A minibinder against molybdenum cofactor guanylyltransferase

The surface our binder covers on molybdenum cofactor guanylyltransferase, from Pseudomonadota, is a patchwork of loops and helices. It offers positively charged arginine and lysine side chains, stretches of exposed backbone, and hydrophobic residues near the end of the chain.

Here is the target sequence: MPKSPASGSSAPTATRSCAWRPRRSSKRSRCPTSVDEITGLILAGGEGRRVGGADKGLLDYRGKPLVAHVIERFAPQVDRLLISANRNLAAYRAYGYPVVCDASAERNGPLAGIAAGLSVCETPWLAVVPCDCPTLPADLVERLRAGAGAAPLAIAATREGTQPTFLLCRRELLPAVEARLAAGERKLRAWCREQGAVEVGFPDAAAFRNLNTFDDLAFRRE

And here is our starting minibinder, 64 residues long: MELLLKIMQAFKSAGYTFDDLLSDTESYILNGKGPFTDDEKDEIEEGYDENKEDLEAIFENLPQ

Co-folded model of the target and the binder:
Amino acid sequence: MPKSPASGSSAPTATRSCAWRPRRSSKRSRCPTSVDEITGLILAGGEGRRVGGADKGLLDYRGKPLVAHVIERFAPQVDRLLISANRNLAAYRAYGYPVVCDASAERNGPLAGIAAGLSVCETPWLAVVPCDCPTLPADLVERLRAGAGAAPLAIAATREGTQPTFLLCRRELLPAVEARLAAGERKLRAWCREQGAVEVGFPDAAAFRNLNTFDDLAFRRE
Amino acid sequence: MELLLKIMQAFKSAGYTFDDLLSDTESYILNGKGPFTDDEKDEIEEGYDENKEDLEAIFENLPQ
């Protein structure tokens, strides 16, 4: 075994002392991962098909990108934040949050983004919102958490129906999402129904309005 | 399929392409979005699933 000269410089130190692990089920907030900690996930992964159109999360809205408005409203409600995106990664990373990508190009849609977020999630809960709803309720996550109780999945609902892109789920649901994706099923609303998601009522349906560059009211104006 | 046809006609009349329609429709179906009730979303999803391979031909034959 070669003996290095004692120069004071050392072999690479593997001191990752900032990665400590407090005991679980601690009720104090000193623990980085408590039983109630929540990671937020913003779904900014577009279709990813042959469409070469604009990335919706990066469209300008009132002087800054749509996703910037969502971050401003959603980040205060969670303990950590992730952005799910499959293109323009440098632009999304510039907001200072980790970006997760779908596992493969063949897995797309909201469930693929949720699976990617769950695979790196270090907290018991994942809260999910879309990138195109800058008016999301300021108490969204609080109300979803309370309404979920012991249930592993809760989604927002209004008088207009369920709003499944606004959801809260336990980390251990990753295998259920993966099984759905492996079966070729990508529809979020159907997955939520299959899992028996708890519906949490919100009084203001307009708060869940997404911004769509197509006038989604074209159907209503007929 | 009836509601899906109304949506397709609205896009055609507004001058949108089938690619525009497909992108929005798949997003609505995959994400469960849109200004529709849950029953209407079920109808759109069923119409899409049953007619997916014919949608482009149907759209191109709709009147402007």
């Amino acid at each position: 075994m070669p003996k290095s000269p004692a120069s004071g410089s050392s072999a690479p130190t593997a001191t990752r002392s900032c990665a400590w692990r407090p005991r679980r089920s601690s009720k104090r907030s000193r623990c980085p991962t408590s039983v109630d900690e929540i990671t937020g996930l913003i779904l900014a992964g577009g279709e990813g098909r042959r469409v070469g159109g604009a990335d919706k999360g990066l469209l300008d809205y009132r002087g800054k990108p749509l996703v910037a408005h969502v971050i401003e409203r959603f980040a205060p409600q969670v303990d950590r934040l992730l952005i799910s995106a499959n293109r323009n990664l440098a632009a999304y990373r510039a907001y200072g949050y980790p970006v997760v990508c779908d596992a493969s190009a063949e897995r797309n849609g909201p469930l693929a983004g949720i699976a990617a977020g769950l695979s790196v999630c270090e907290t018991p809960w994942l809260a999910v919102v879309p990138c195109d709803c800058p008016t999301l309720p300021a108490d969204l996550v609080e109300r979803l958490r309370a309404g979920a109780g012991a249930a592993p999945l809760a989604i927002a609902a209004t008088r207009e129906g369920t709003q499944p892109t606004f959801l809260l789920c336990r980390r251990e649901l990753l295998p259920a999402v993966e099984a759905r994706l492996a079966a070729g099923e990508r529809k979020l609303r159907a997955w939520c129904r299959e899992q028996g998601a708890v519906e949490v009522g919100f009084p203001d349906a307009a708060a869940f309005r997404n911004l769509n560059t197509f006038d989604d009211l074209a159907f209503r104006r007929e | 399929m009836e509601l899906l046809l109304k949506i397709m006609q609205a896009f055609k009349s507004a001058g949108y392409t089938f690619d525009d329609l497909l992108s929005d429709t798949e997003s609505y179906i995959l994400n469960g979005k849109g200004p529709f009730t849950d029953d209407e979303k079920d109808e759109i999803e069923e119409g899409y699933d049953e007619n997916k391979e014919d949608l482009e031909a149907i759209f191109e034959n709709l009147p402007q």

At the start, the binder's first helix rests on the target's Phe214 and Phe219. Its second helix reaches the target's Arg49, Pro110 and Leu188, and a loop leads to the third, whose acidic residues pair with the target's Lys187, Arg189 and Arg193. Every structure and binding effect we discuss is computed, and none is measured in a laboratory. We compare each variant with the incumbent, the best design up to that point.

We begin in the binder's loop with K33S. Lys33 forms a salt bridge with the target's Asp132 and lies against its Thr165. With serine, the modelled interaction gets stronger, and this variant becomes the incumbent. Ser33 only grazes the target's Gln163 and Asn210, and the binder's Tyr28 loses its hydrogen bond to the target's Asn212. The contacts do not explain the gain, though a short polar side chain may fit here more easily than a long one.

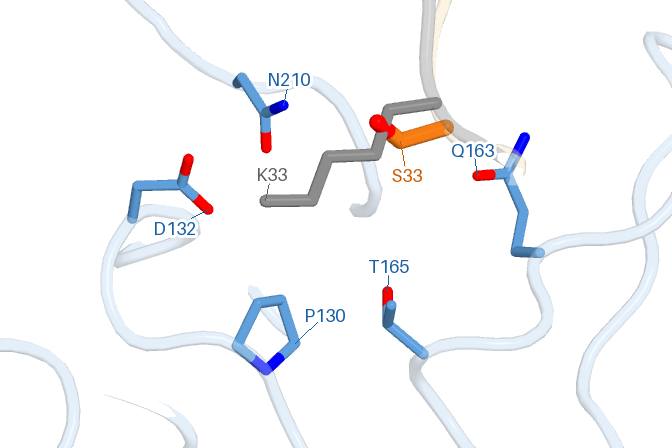
K33S, with the old side chain in gray, the new one in orange, and target residues including Asp132, Gln163 and Thr165 in blue. In every panel, a dashed line is a polar contact in that particular model; only those that persist from model to model count as bonds in the text.

Next door is G34Q, which replaces a glycine in faint contact with the target's Gln163. The modelled interaction weakens, so we keep glycine. The glutamine just brushes the target's Glu160 and Arg209, and the binder shifts its position. The loop may need glycine's backbone freedom to sit as it does.

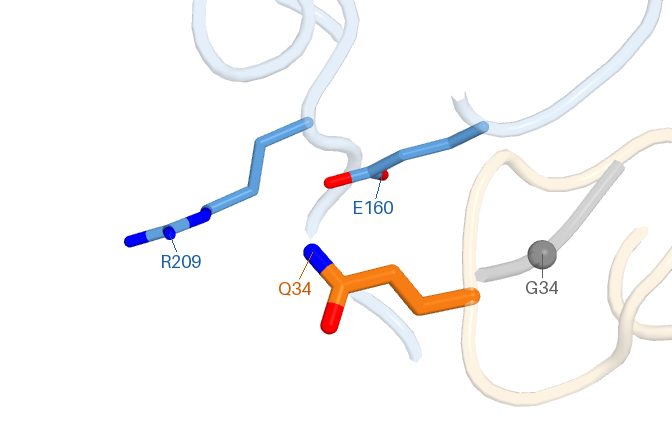
G34Q beside the target's Glu160 and Arg209.

Now consider E45W in the third helix, where the binder's Glu45 makes a salt bridge with the target's Arg189. Tryptophan makes the modelled interaction far weaker. The binder can no longer be placed reliably, so we have no new contacts to read. A plausible cause is the exchange of a complementary charge for a bulky ring.

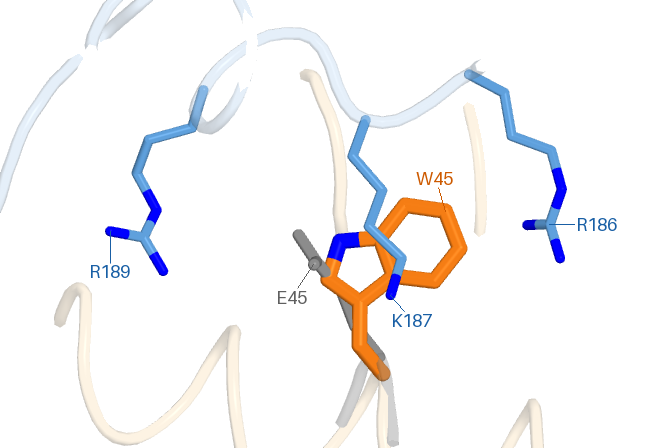
E45W with the target's Arg186, Lys187 and Arg189.

E45Y replaces the same glutamate, the partner of the target's Arg189, with a smaller aromatic side chain that carries a hydroxyl. Again the modelled interaction is much weaker, and the binding geometry is uncertain. Together, these variants suggest that this basic patch prefers an acid to a neutral ring. Glu45 stays.

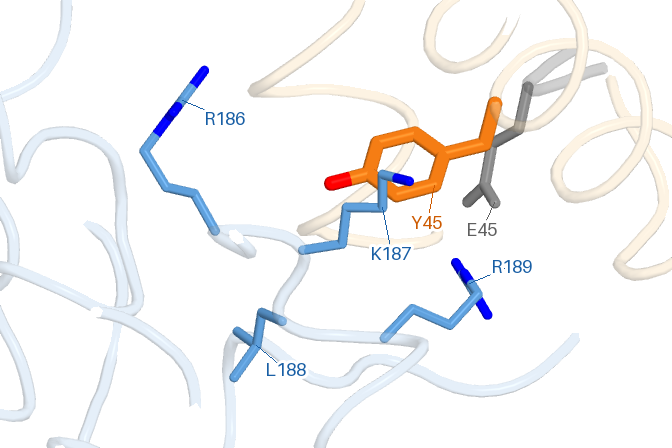
E45Y near target residues Arg186 through Arg189.

Back in the loop, P35Y changes a proline that leans on the target's Phe214 in the incumbent. The result is a weaker modelled interaction, with no dependable arrangement of the complex. Proline restricts the backbone, and tyrosine may leave the loop too loose.

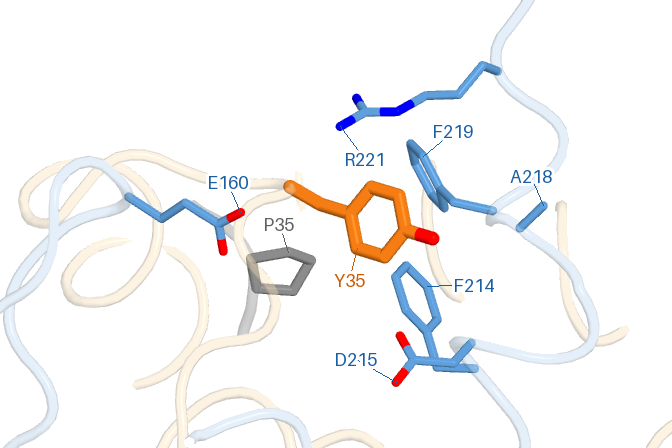
P35Y among target residues including Glu160, Phe214 and Phe219.

What about adding a single hydroxyl? F11Y does that in the first helix, where Phe11 sits against the target's Leu217. The modelled interaction weakens sharply, and we retain phenylalanine. The prediction cannot settle where this variant sits, but the hydroxyl may crowd a hydrophobic spot or be buried without a partner.

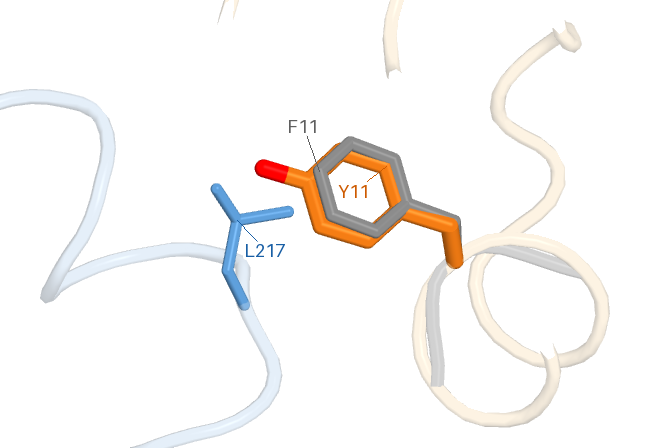
F11Y, with the variant laid onto the earlier design's pose, beside the target's Leu217.

P35I puts a branched hydrophobic side chain in place of the proline that touches the target's Phe214. The modelled interaction comes out weaker, and the binder's placement is unreliable. Since neither isoleucine nor tyrosine stands in for Pro35, its effect on loop shape probably matters more than hydrophobicity alone.

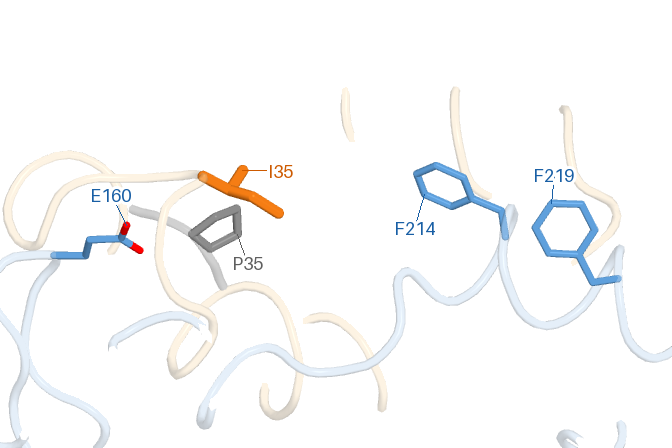
P35I with the target's Glu160, Phe214 and Phe219.

In the second helix we come to Y28L. In the incumbent, Tyr28 has no consistent contact with the target. Leucine strengthens the modelled interaction, and we carry it forward with Ser33. Leu28 nestles against the target's Phe214, while the binder's Glu45 gains a salt bridge to the target's Lys187. The likely benefit is that an idle position now adds hydrophobic packing.

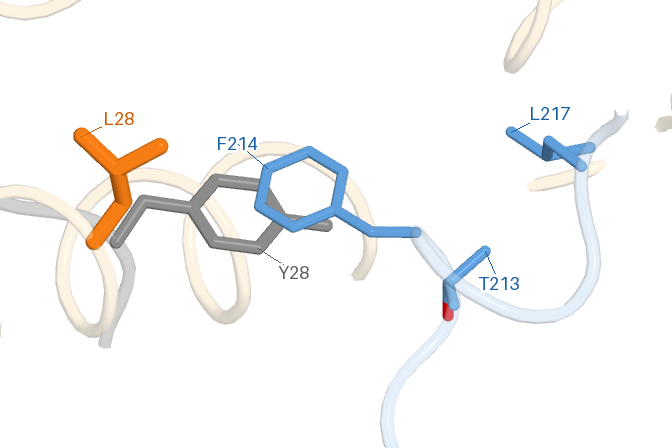
Y28L alongside the target's Thr213, Phe214 and Leu217.

G32Y puts a ring on a loop glycine that lightly touches the target's Thr162, Pro164 and Arg189. Here the modelled interaction gets far weaker, so glycine remains. Tyr32 does pack against the target's Pro164 and Arg189, but the binder moves, losing contacts between its second helix and the target's Arg49, Lys187 and Phe214. The ring seems to find room only by disturbing the wider interface.

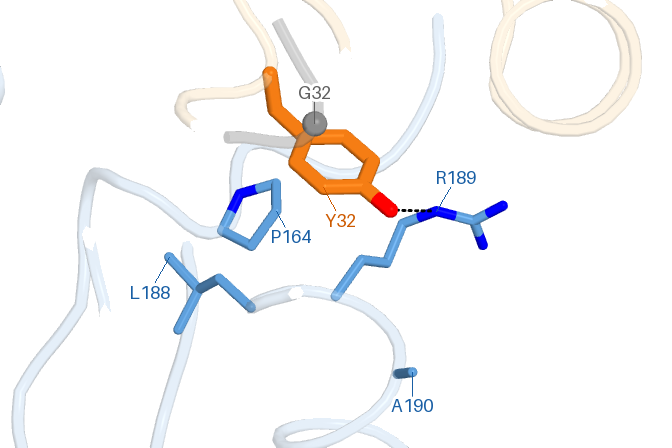
G32Y with the target's Pro164, Leu188, Arg189 and Ala190.

N31T changes the end of the second helix, where Asn31 lies against the target's Pro110 and Thr165. The modelled interaction grows stronger, and Thr31 joins Ser33 and Leu28 in the incumbent. Threonine keeps the same partners, but the binder's Ser33 now packs against the target's Gln163 and hydrogen bonds to both the backbone and side chain of its Thr165. Some contacts go, including a hydrogen bond from the binder's Asp24 to the target's Phe214 backbone. Threonine may help indirectly, by seating the neighboring loop better.

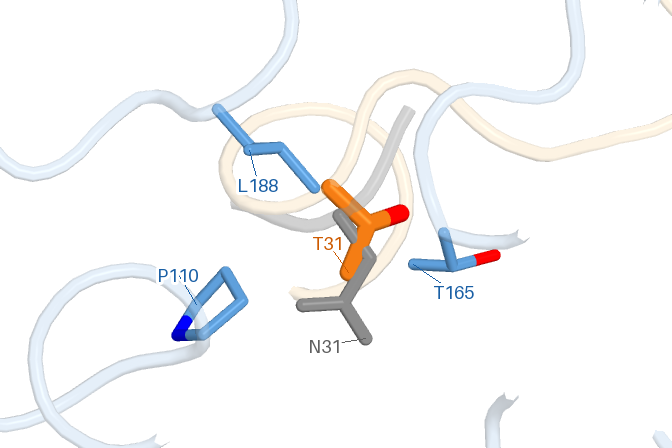
N31T beside the target's Pro110, Thr165 and Leu188.

S33L exchanges that serine, now bonded to the target's Thr165, for a larger, nonpolar residue. We see a much weaker modelled interaction and keep serine. Leucine contacts the target's Pro130, Thr165 and Phe166, but the serine's hydrogen bonds disappear, as does one from the binder's Gly34 backbone to the target's Gln163. Extra packing apparently cannot repay the loss of this polar network.

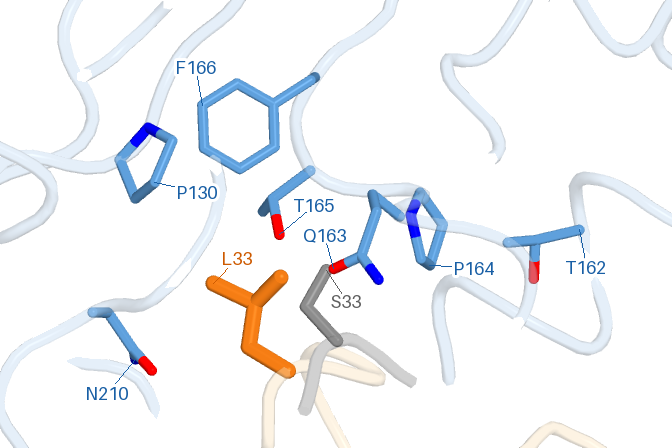
S33L among target residues including Pro130, Thr165 and Phe166.

With F11V we return to the first helix, where Phe11 now rests on the target's Thr213, Phe214 and Leu217. The modelled interaction is about the same, and the incumbent stands. Valine only skims those residues, while new contacts appear elsewhere, including a backbone hydrogen bond between the binder's Phe36 and the target's Glu160. These may compensate, and the position seems to accept a smaller hydrophobic group more readily than tyrosine's hydroxyl.

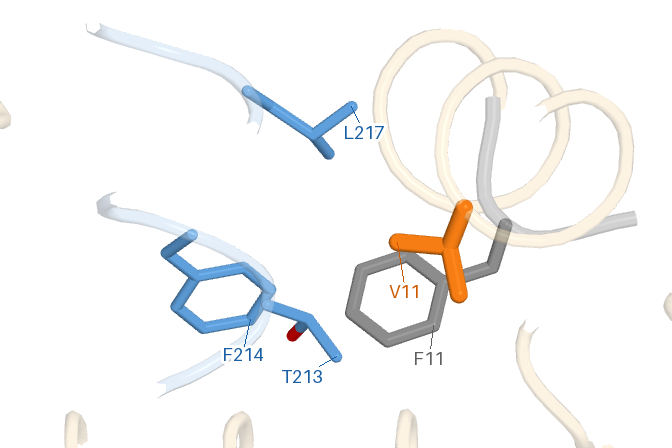
F11V with the target's Thr213, Phe214 and Leu217.

S23N alters a serine in the second helix that touches the target's Arg50. This leaves the modelled interaction essentially unchanged, and the substitution is not kept. Asparagine makes only a glancing contact with the target's Val51, suggesting that the serine's packing contributes little.

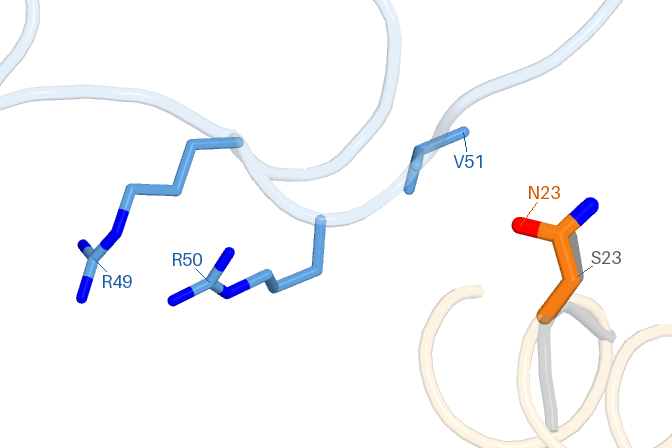
S23N near the target's Arg49, Arg50 and Val51.

A helical turn away, D20H replaces an aspartate that forms a salt bridge with the target's Arg50. The modelled interaction holds roughly steady, and Asp20 stays. Histidine hydrogen bonds to the target's Thr213 instead, while the binder's Lys41 loses a hydrogen bond to the target's Thr162. The gains and losses may simply balance.

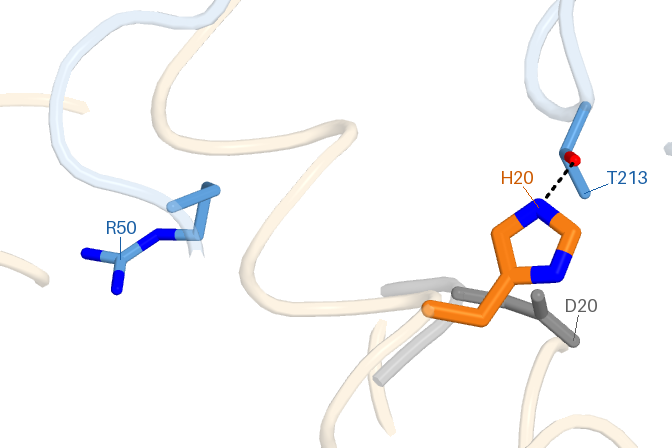
D20H with the target's Arg50 and Thr213.

S33T adds a methyl group to the serine that contacts the target's Gln163 and bonds to its Thr165. There is no real change in the modelled interaction, so we stay with serine. Threonine reproduces both the packing and the hydrogen bonds, which supports the idea that this position wants a small side chain with a hydroxyl.

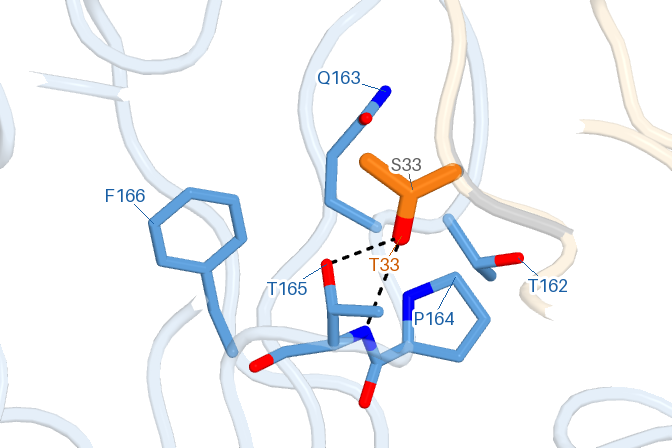
S33T beside target residues Thr162 through Phe166.

S23E introduces a negative charge where serine meets the target's Arg50. The modelled interaction is neither clearly stronger nor weaker, and the incumbent remains. Glutamate packs against the target's Arg49 and Arg50, making both a salt bridge to Arg50 and a hydrogen bond to its backbone. These added contacts do not explain the flat result, although the cost of stripping water from charged groups might offset them.

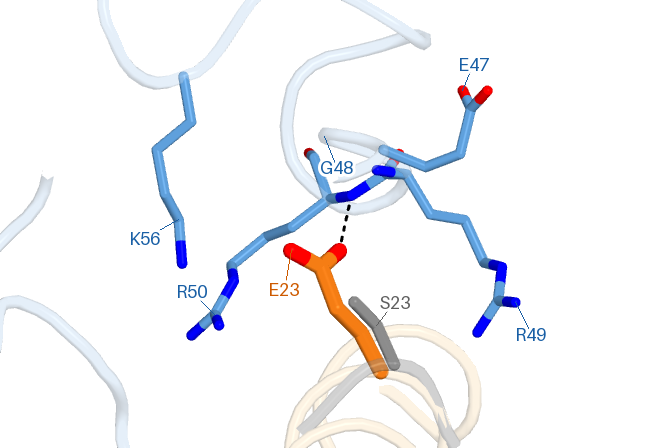
S23E among target residues including Arg49 and Arg50.

The best design overall therefore carries Y28L, N31T and K33S, and its modelled interaction is far stronger than that of the start.

Its sequence is: MELLLKIMQAFKSAGYTFDDLLSDTESLILTGSGPFTDDEKDEIEEGYDENKEDLEAIFENLPQ

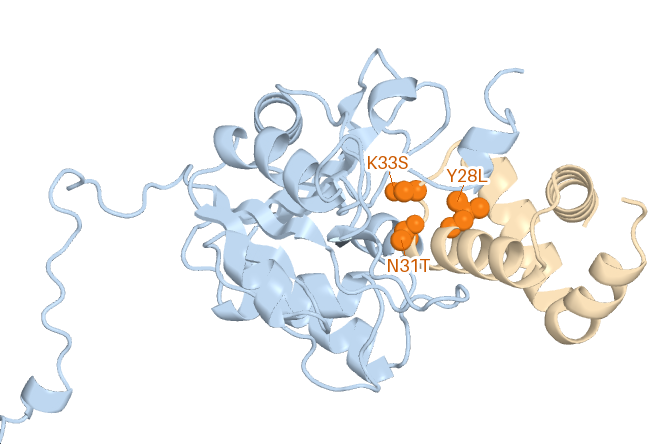
The whole final complex, with the target in pale blue, the binder in pale orange, and side chains that differ from the start as orange spheres.

So what does this target want from a binder? The predictions favor nonpolar side chains over the target's Phe214 and Leu217, with leucine at binder position 28 and phenylalanine or valine at 11. Around the target's Thr165, they favor threonine at binder position 31 and a small hydroxyl-bearing residue, serine or threonine, at 33, in a loop that keeps Gly32, Gly34 and Pro35. Facing the target's Lys187 and Arg189, they favor glutamate at binder position 45.

Binder positions 20 and 23 tolerate the polar substitutions tried, with no predicted gain. The changes to avoid are aromatic rings at 45, tyrosine at 11, leucine or lysine at 33, and bulky replacements for the loop's glycines and proline. In these models, extra contacts count for little if they cost the loop its fit against the target.